A binder for this site on a restriction endonuclease from Weissella halotolerans has to compete with water. The surface is largely loops and helices bearing histidines, charged side chains and exposed backbone, and any polar group that the binder covers needs a new partner to pay for the water it loses.

Every verdict on binding here comes from a prediction: structures and outcomes alike are computed, not measured.

Target sequence: MTAVKVTLTIGEQMTNHDLHSYFQVATEGGMRRSLKNNCLLLISRSYDNDCPDLWDGHYLYFMGMGKKGDQDLQRAQNRTLLTANETGIACYLFLKNSPHEYVYLGPVTLAGNPIKEQCGDRNIIRFPLKPTVDLTAYLPAEQIVKK

Starting minibinder, 89 residues: PNYDGLSPDQKEIVFSKLDPAAYIRHKEVSDENGGDEFDDEDSQEMTALGSIMYKAMEQLQEGHPELYNHLNIGSDDAFKNFYEFIISN

Each design makes a change to the best sequence so far, called the incumbent, and is compared with it.

## Design 1: E37Y

Q: Is E37Y expected to increase the binder's affinity for the target?

A: Yes, an increase is expected. In a binder loop, Glu37 lies against the target's Met65, Gly66 and Arg75, forming a salt bridge with the arginine. Tyrosine gives up that bridge but keeps the packing, extends it to target Ala76, and hydrogen-bonds to the target backbone at Met65 and Asp72. Binder Asp36 also gains a bond to the backbone of target Lys67. A broad ring with a polar tip seems worth more here than a charge pair. E37Y is carried forward.

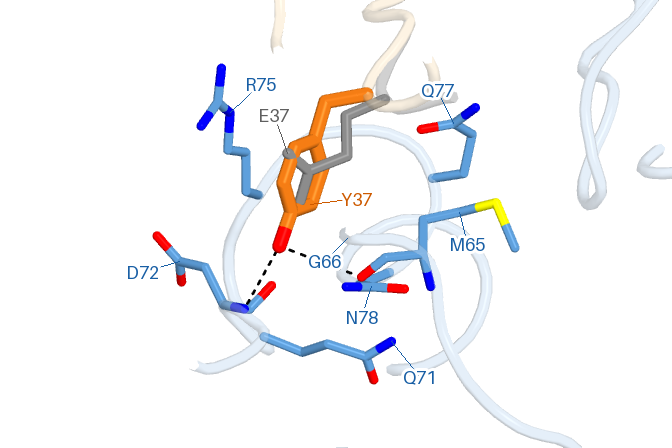
E37Y, with the old side chain gray, the new one orange, and target residues including Met65, Asp72 and Arg75 blue. Here and below, any dashes link polar atoms that lie close in one sampled model; the text counts only contacts that most of the models share.

## Design 2: S51E

Q: Is the S51E variant worth pursuing for binding?

A: Not for binding, which is predicted to be unchanged. Ser51, in the binder's third helix, hydrogen-bonds to target His20 through both side chain and backbone. Glutamate keeps only the backbone bond, suggesting that the serine hydroxyl is dispensable.

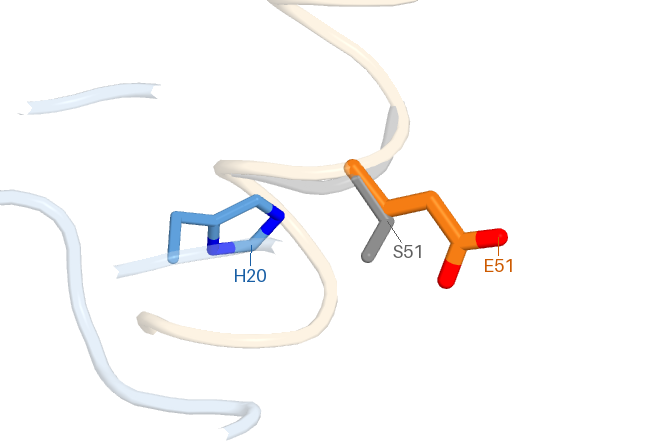
S51E beside target His20.

## Design 3: S51Q

Q: Is S51Q a gain-of-affinity substitution?

A: No, predicted affinity is unchanged. Glutamine retains the backbone bond to target His20, while its side chain bonds to target Gln24 instead. The exchange of partners appears even, and Ser51 stays.

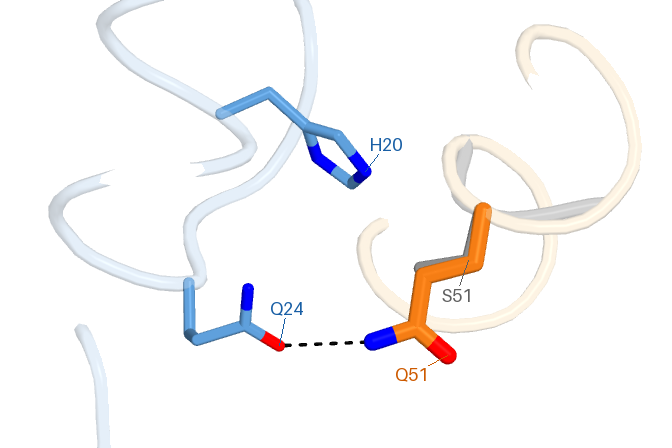
S51Q with target His20 and Gln24.

## Design 4: S51Y

Q: Rank S51Y against the incumbent: which is predicted to bind more strongly?

A: The incumbent, by a wide margin. Both bonds to target His20 disappear, the tyrosine finds no lasting partner, and the binder shifts on the target. Since flexible glutamate and glutamine fit here, the rigid bulk of the ring is the likely problem.

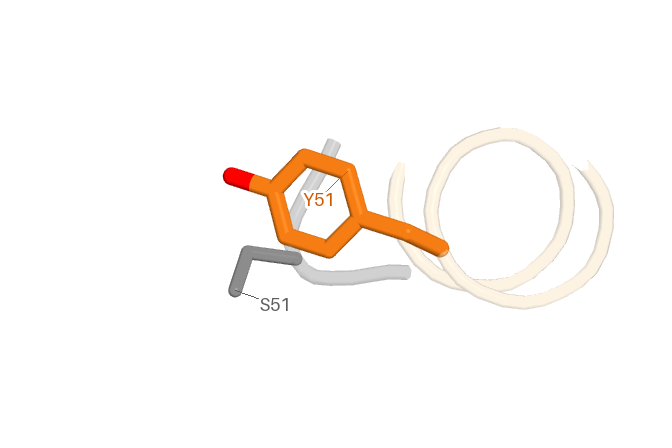
S51Y, with the old binder laid onto the new pose and no target residue close enough to draw.

## Design 5: F38L

Q: Should F38L be considered a downgrade from the incumbent?

A: No, it is modelled as a lateral move. Leucine loses the ring's contact with target Glu28, but this loop position keeps its backbone bond to target Gln77. Elsewhere some packing is lost, while binder Gly34 and Ser43 gain hydrogen bonds to target Lys67 and Arg33, respectively. These effects may cancel.

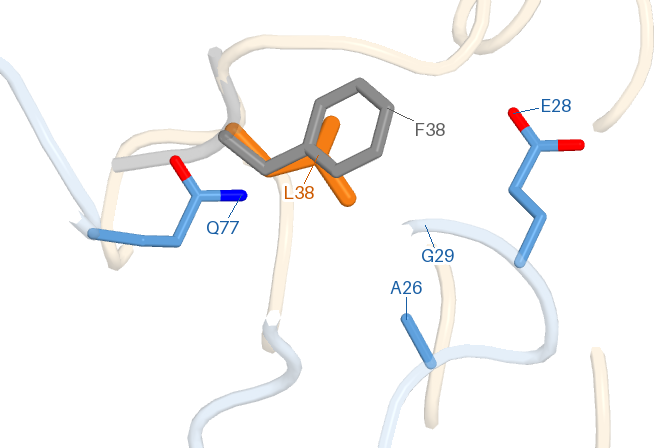
F38L near target Ala26, Glu28, Gly29 and Gln77.

## Design 6: D19Y

Q: Is D19Y expected to raise affinity?

A: No, it is expected to stay level. Neither residue at this binder loop position makes a persistent contact with the target. Hydrogen bonds appear from binder Glu58 to target His17 and from binder Ser75 to target His100, without evident benefit.

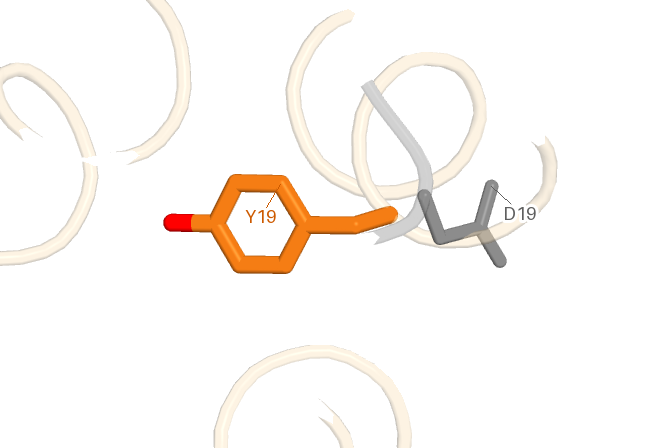
D19Y, with no target residue near enough to show.

## Design 7: S43Q

Q: Is S43Q worth pursuing for tighter binding?

A: No, computed binding is about the same. Ser43, in the binder's third helix, only grazes target Arg33, whereas the longer glutamine hydrogen-bonds to its backbone. The bond may just repay the cost of shedding water and fixing a flexible side chain in place.

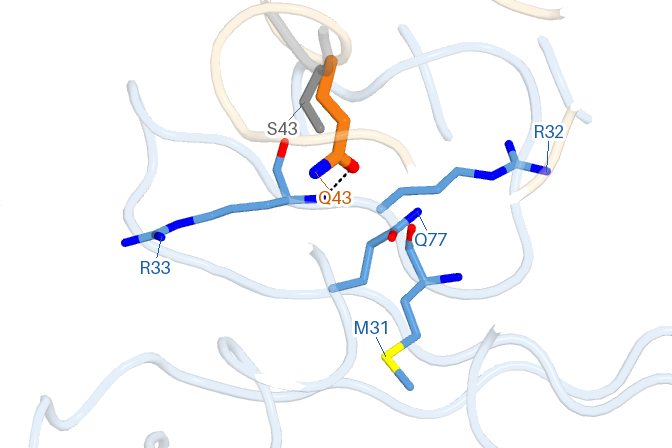
S43Q with target Met31, Arg32, Arg33 and Gln77.

## Design 8: Y54M

Q: Does Y54M bring a gain in affinity?

A: No, it reduces predicted affinity. From the binder's third helix, Tyr54 rests against target His17, His20 and Thr27 and hydrogen-bonds to the His17 backbone. Methionine loses that bond and the His20 contact, and binder His26 loses its bond to target Thr27. A slender chain probably cannot cover this patch as the ring does.

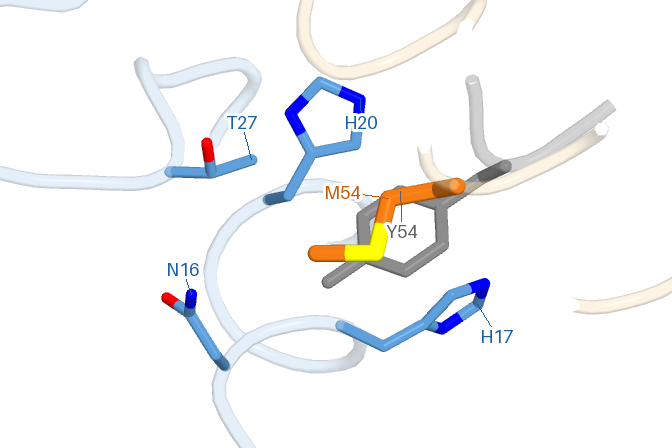
Y54M among target Asn16, His17, His20 and Thr27.

## Design 9: T47G

Q: Between T47G and the incumbent, which is expected to bind more strongly?

A: The incumbent is predicted to be stronger. Thr47, also in the third helix, nestles against target Gln24 and Val25 and hydrogen-bonds to the backbone of target Ala26. Glycine replaces all this with a backbone bond to target His20. Threonine's pairing of methyl and hydroxyl seems to suit this loop, and glycine may also loosen the binder's helix.

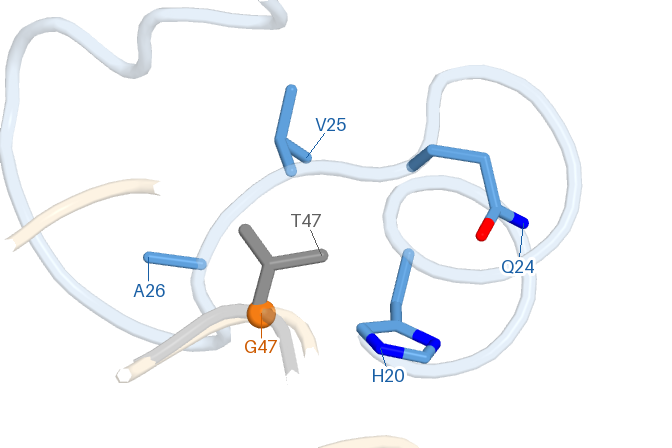
T47G facing target His20, Gln24, Val25 and Ala26.

## Design 10: Y37H

Q: Does Y37H count as a downgrade from the incumbent?

A: Yes, a predicted downgrade. Histidine still touches target Met65 and Arg75 and bonds to the Met65 backbone, but loses the target's Asp72, Gly66 and Ala76. Binder Asp36 also drops its bond to target Gln77. The smaller ring apparently lacks tyrosine's reach.

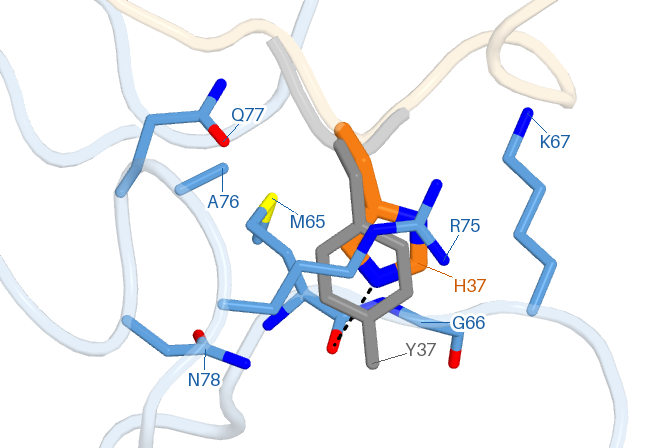
Y37H with target residues including Met65, Gly66, Arg75 and Ala76.

## Design 11: Y54S

Q: Should we expect Y54S to increase affinity?

A: No, a decrease is expected. Serine merely brushes target His17 and His20, and neither it nor binder Phe79 contacts target Thr27. A hydroxyl seems of little use without the ring that carries it to the target and fills the intervening space.

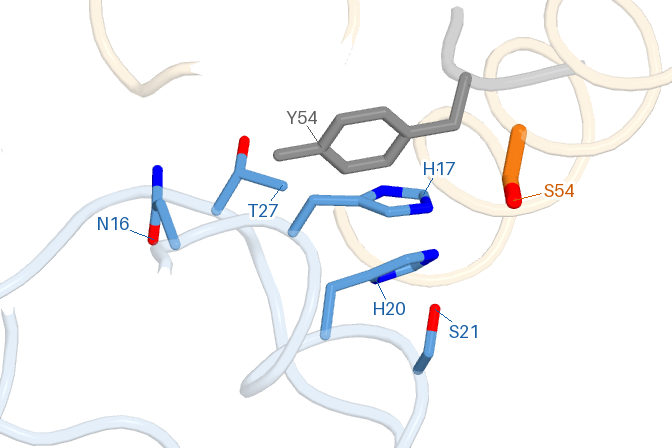
Y54S with target residues including His17, His20 and Thr27.

## Design 12: G35N

Q: Is G35N worth taking further for binding?

A: No, it is predicted to bind worse. Binder Gly35 hydrogen-bonds through its backbone to target Lys67. Asparagine instead leans on target Lys67 and Lys68, and neighbouring binder Asp36 loses some of its contacts. Glycine may allow a loop shape or close approach that a side chain disturbs.

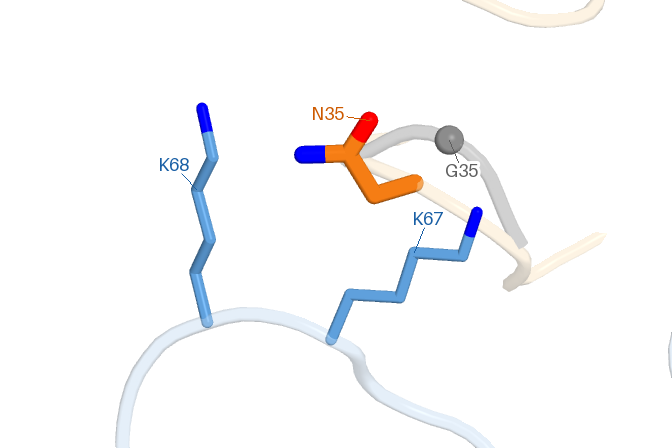
G35N beside target Lys67 and Lys68.

## Design 13: Y37L

Q: Is Y37L a gain-of-affinity change?

A: No, modelled affinity falls. Leucine preserves packing against target Met65, Gly66 and Arg75, but misses target Ala76 and cannot make tyrosine's hydrogen bonds. Together with histidine, it suggests that this position needs both length and a polar tip.

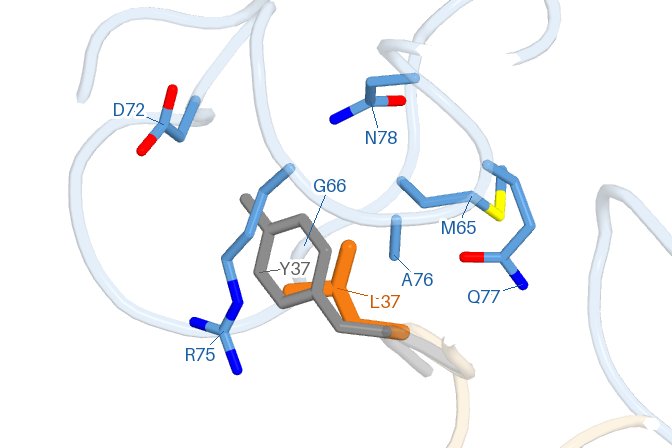
Y37L with target residues including Met65, Gly66, Asp72 and Arg75.

## Design 14: D36A

Q: Rank D36A against the incumbent: which has the stronger predicted binding?

A: Neither; they look equivalent. Binder Asp36 lies along target Met65, Gly66 and Lys67 and bonds to the backbones of the latter two. Alanine keeps only the Gly66 contact and its own backbone bond to target Gln77. Well connected as it looks, the aspartate side chain appears to add little overall.

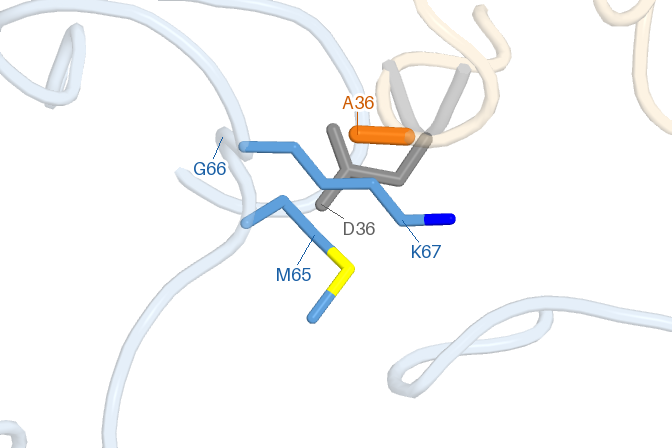
D36A alongside target Met65, Gly66 and Lys67.

## Design 15: L67K

Q: Should L67K be regarded as a downgrade from the incumbent?

A: No, it is a predicted upgrade. Neither leucine nor lysine at this binder loop position holds a contact with the target. Elsewhere, binder Glu58 gains a hydrogen bond to target His17, binder Ile73 settles against that histidine, and the backbone of binder Asp76 bonds to target His100, while binder Phe79 leaves target Thr27. The loop may have rearranged favorably, though the contacts do not establish a cause. L67K joins E37Y in the incumbent.

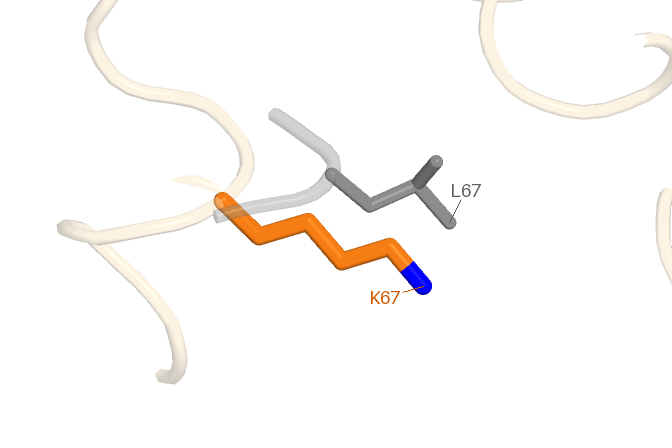
L67K on the binder, with no target residue close enough to draw.

## Design 16: G74M

Q: Is G74M expected to strengthen binding?

A: No, a large decrease is expected. Gly74, in a binder loop, skims target Thr15, Asn16, His17 and His100. Methionine presses against His17, while binder His26 loses contact with target Glu28. There may be too little room for a long side chain, or the loop may need backbone angles that favor glycine.

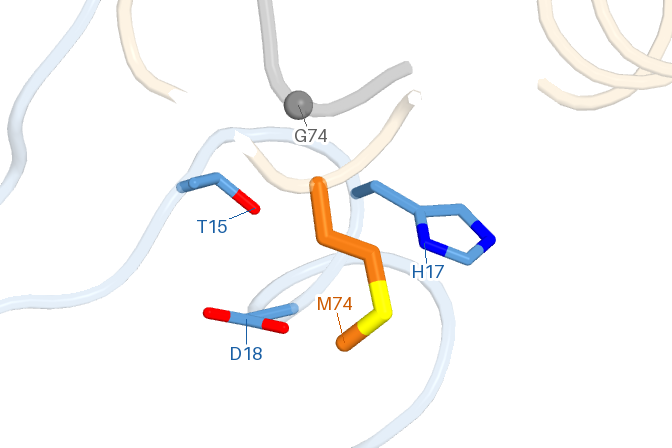
G74M near target Thr15, His17 and Asp18.

## Design 17: Q10E

Q: Is the Q10E variant worth pursuing for binding?

A: Not for binding, which is computed to be about the same. This position in the binder's first helix has no stable target contact either way. Binder Phe79 regains target Thr27, while binder His26 and Tyr54 lose their hydrogen bonds to the target, with no apparent net cost.

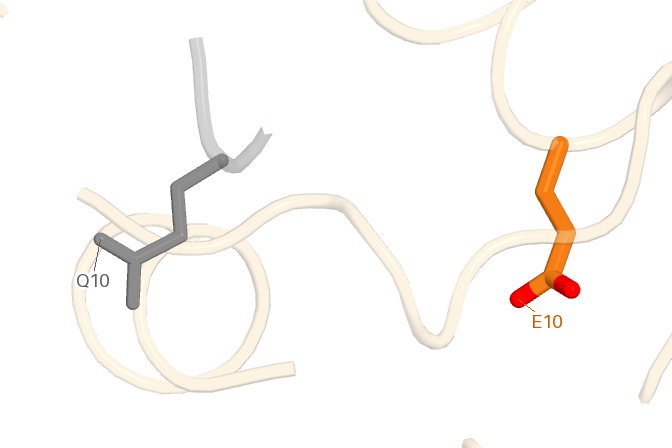
Q10E, with the old binder overlaid on the new pose and no target residue near enough to show.

## Design 18: Y54H

Q: Is Y54H a gain-of-affinity substitution?

A: No, predicted affinity drops sharply. Histidine maintains none of tyrosine's contacts with target His17, His20 and Thr27. The binder shifts, and its His26 and Glu58 lose contacts too. Aromatic character alone seems insufficient when the ring is smaller and more polar.

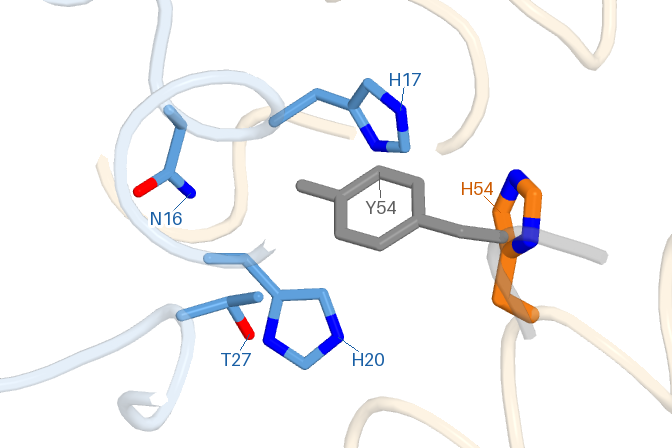
Y54H with target Asn16, His17, His20 and Thr27.

## What this target wants

The best design overall is E37Y/L67K, which is predicted to bind better than the start and has a confidently modelled interface.

Final sequence: PNYDGLSPDQKEIVFSKLDPAAYIRHKEVSDENGGDYFDDEDSQEMTALGSIMYKAMEQLQEGHPEKYNHLNIGSDDAFKNFYEFIISN

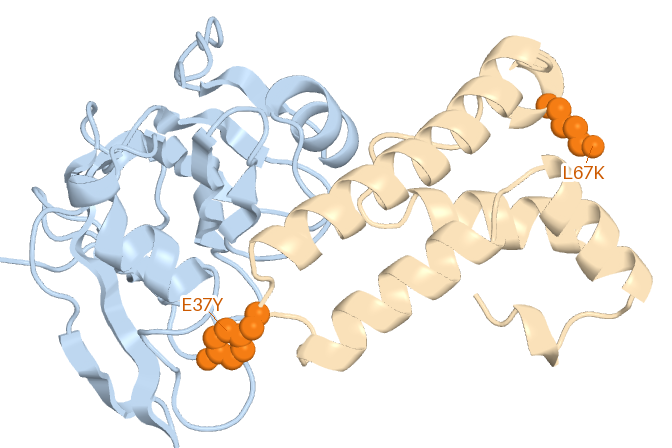
The final complex, with the target pale blue, the binder pale orange, and the side chains changed by E37Y/L67K as orange spheres.

The predictions favor an interface carried by two binder tyrosines and a threonine. Tyr37 packs into the target loops around Met65 and Arg75 while bonding to exposed backbone, and outperforms glutamate, histidine and leucine. Tyr54 covers target His17, His20 and Thr27, where methionine, serine and especially histidine fall short. Binder Thr47 supplies compact packing and a hydrogen bond that glycine does not replace. Away from direct contact, lysine is favored over leucine at binder position 67.

The predictions also favor keeping the binder's loop glycines at 35 and especially 74, and avoiding a bulky ring at 51, where serine, glutamate and glutamine all serve. The changes tried at binder positions 10, 19, 36, 38 and 43 make little difference. An extra hydrogen bond alone is a poor guide to predicted affinity here: the favored contact residues combine one with close packing.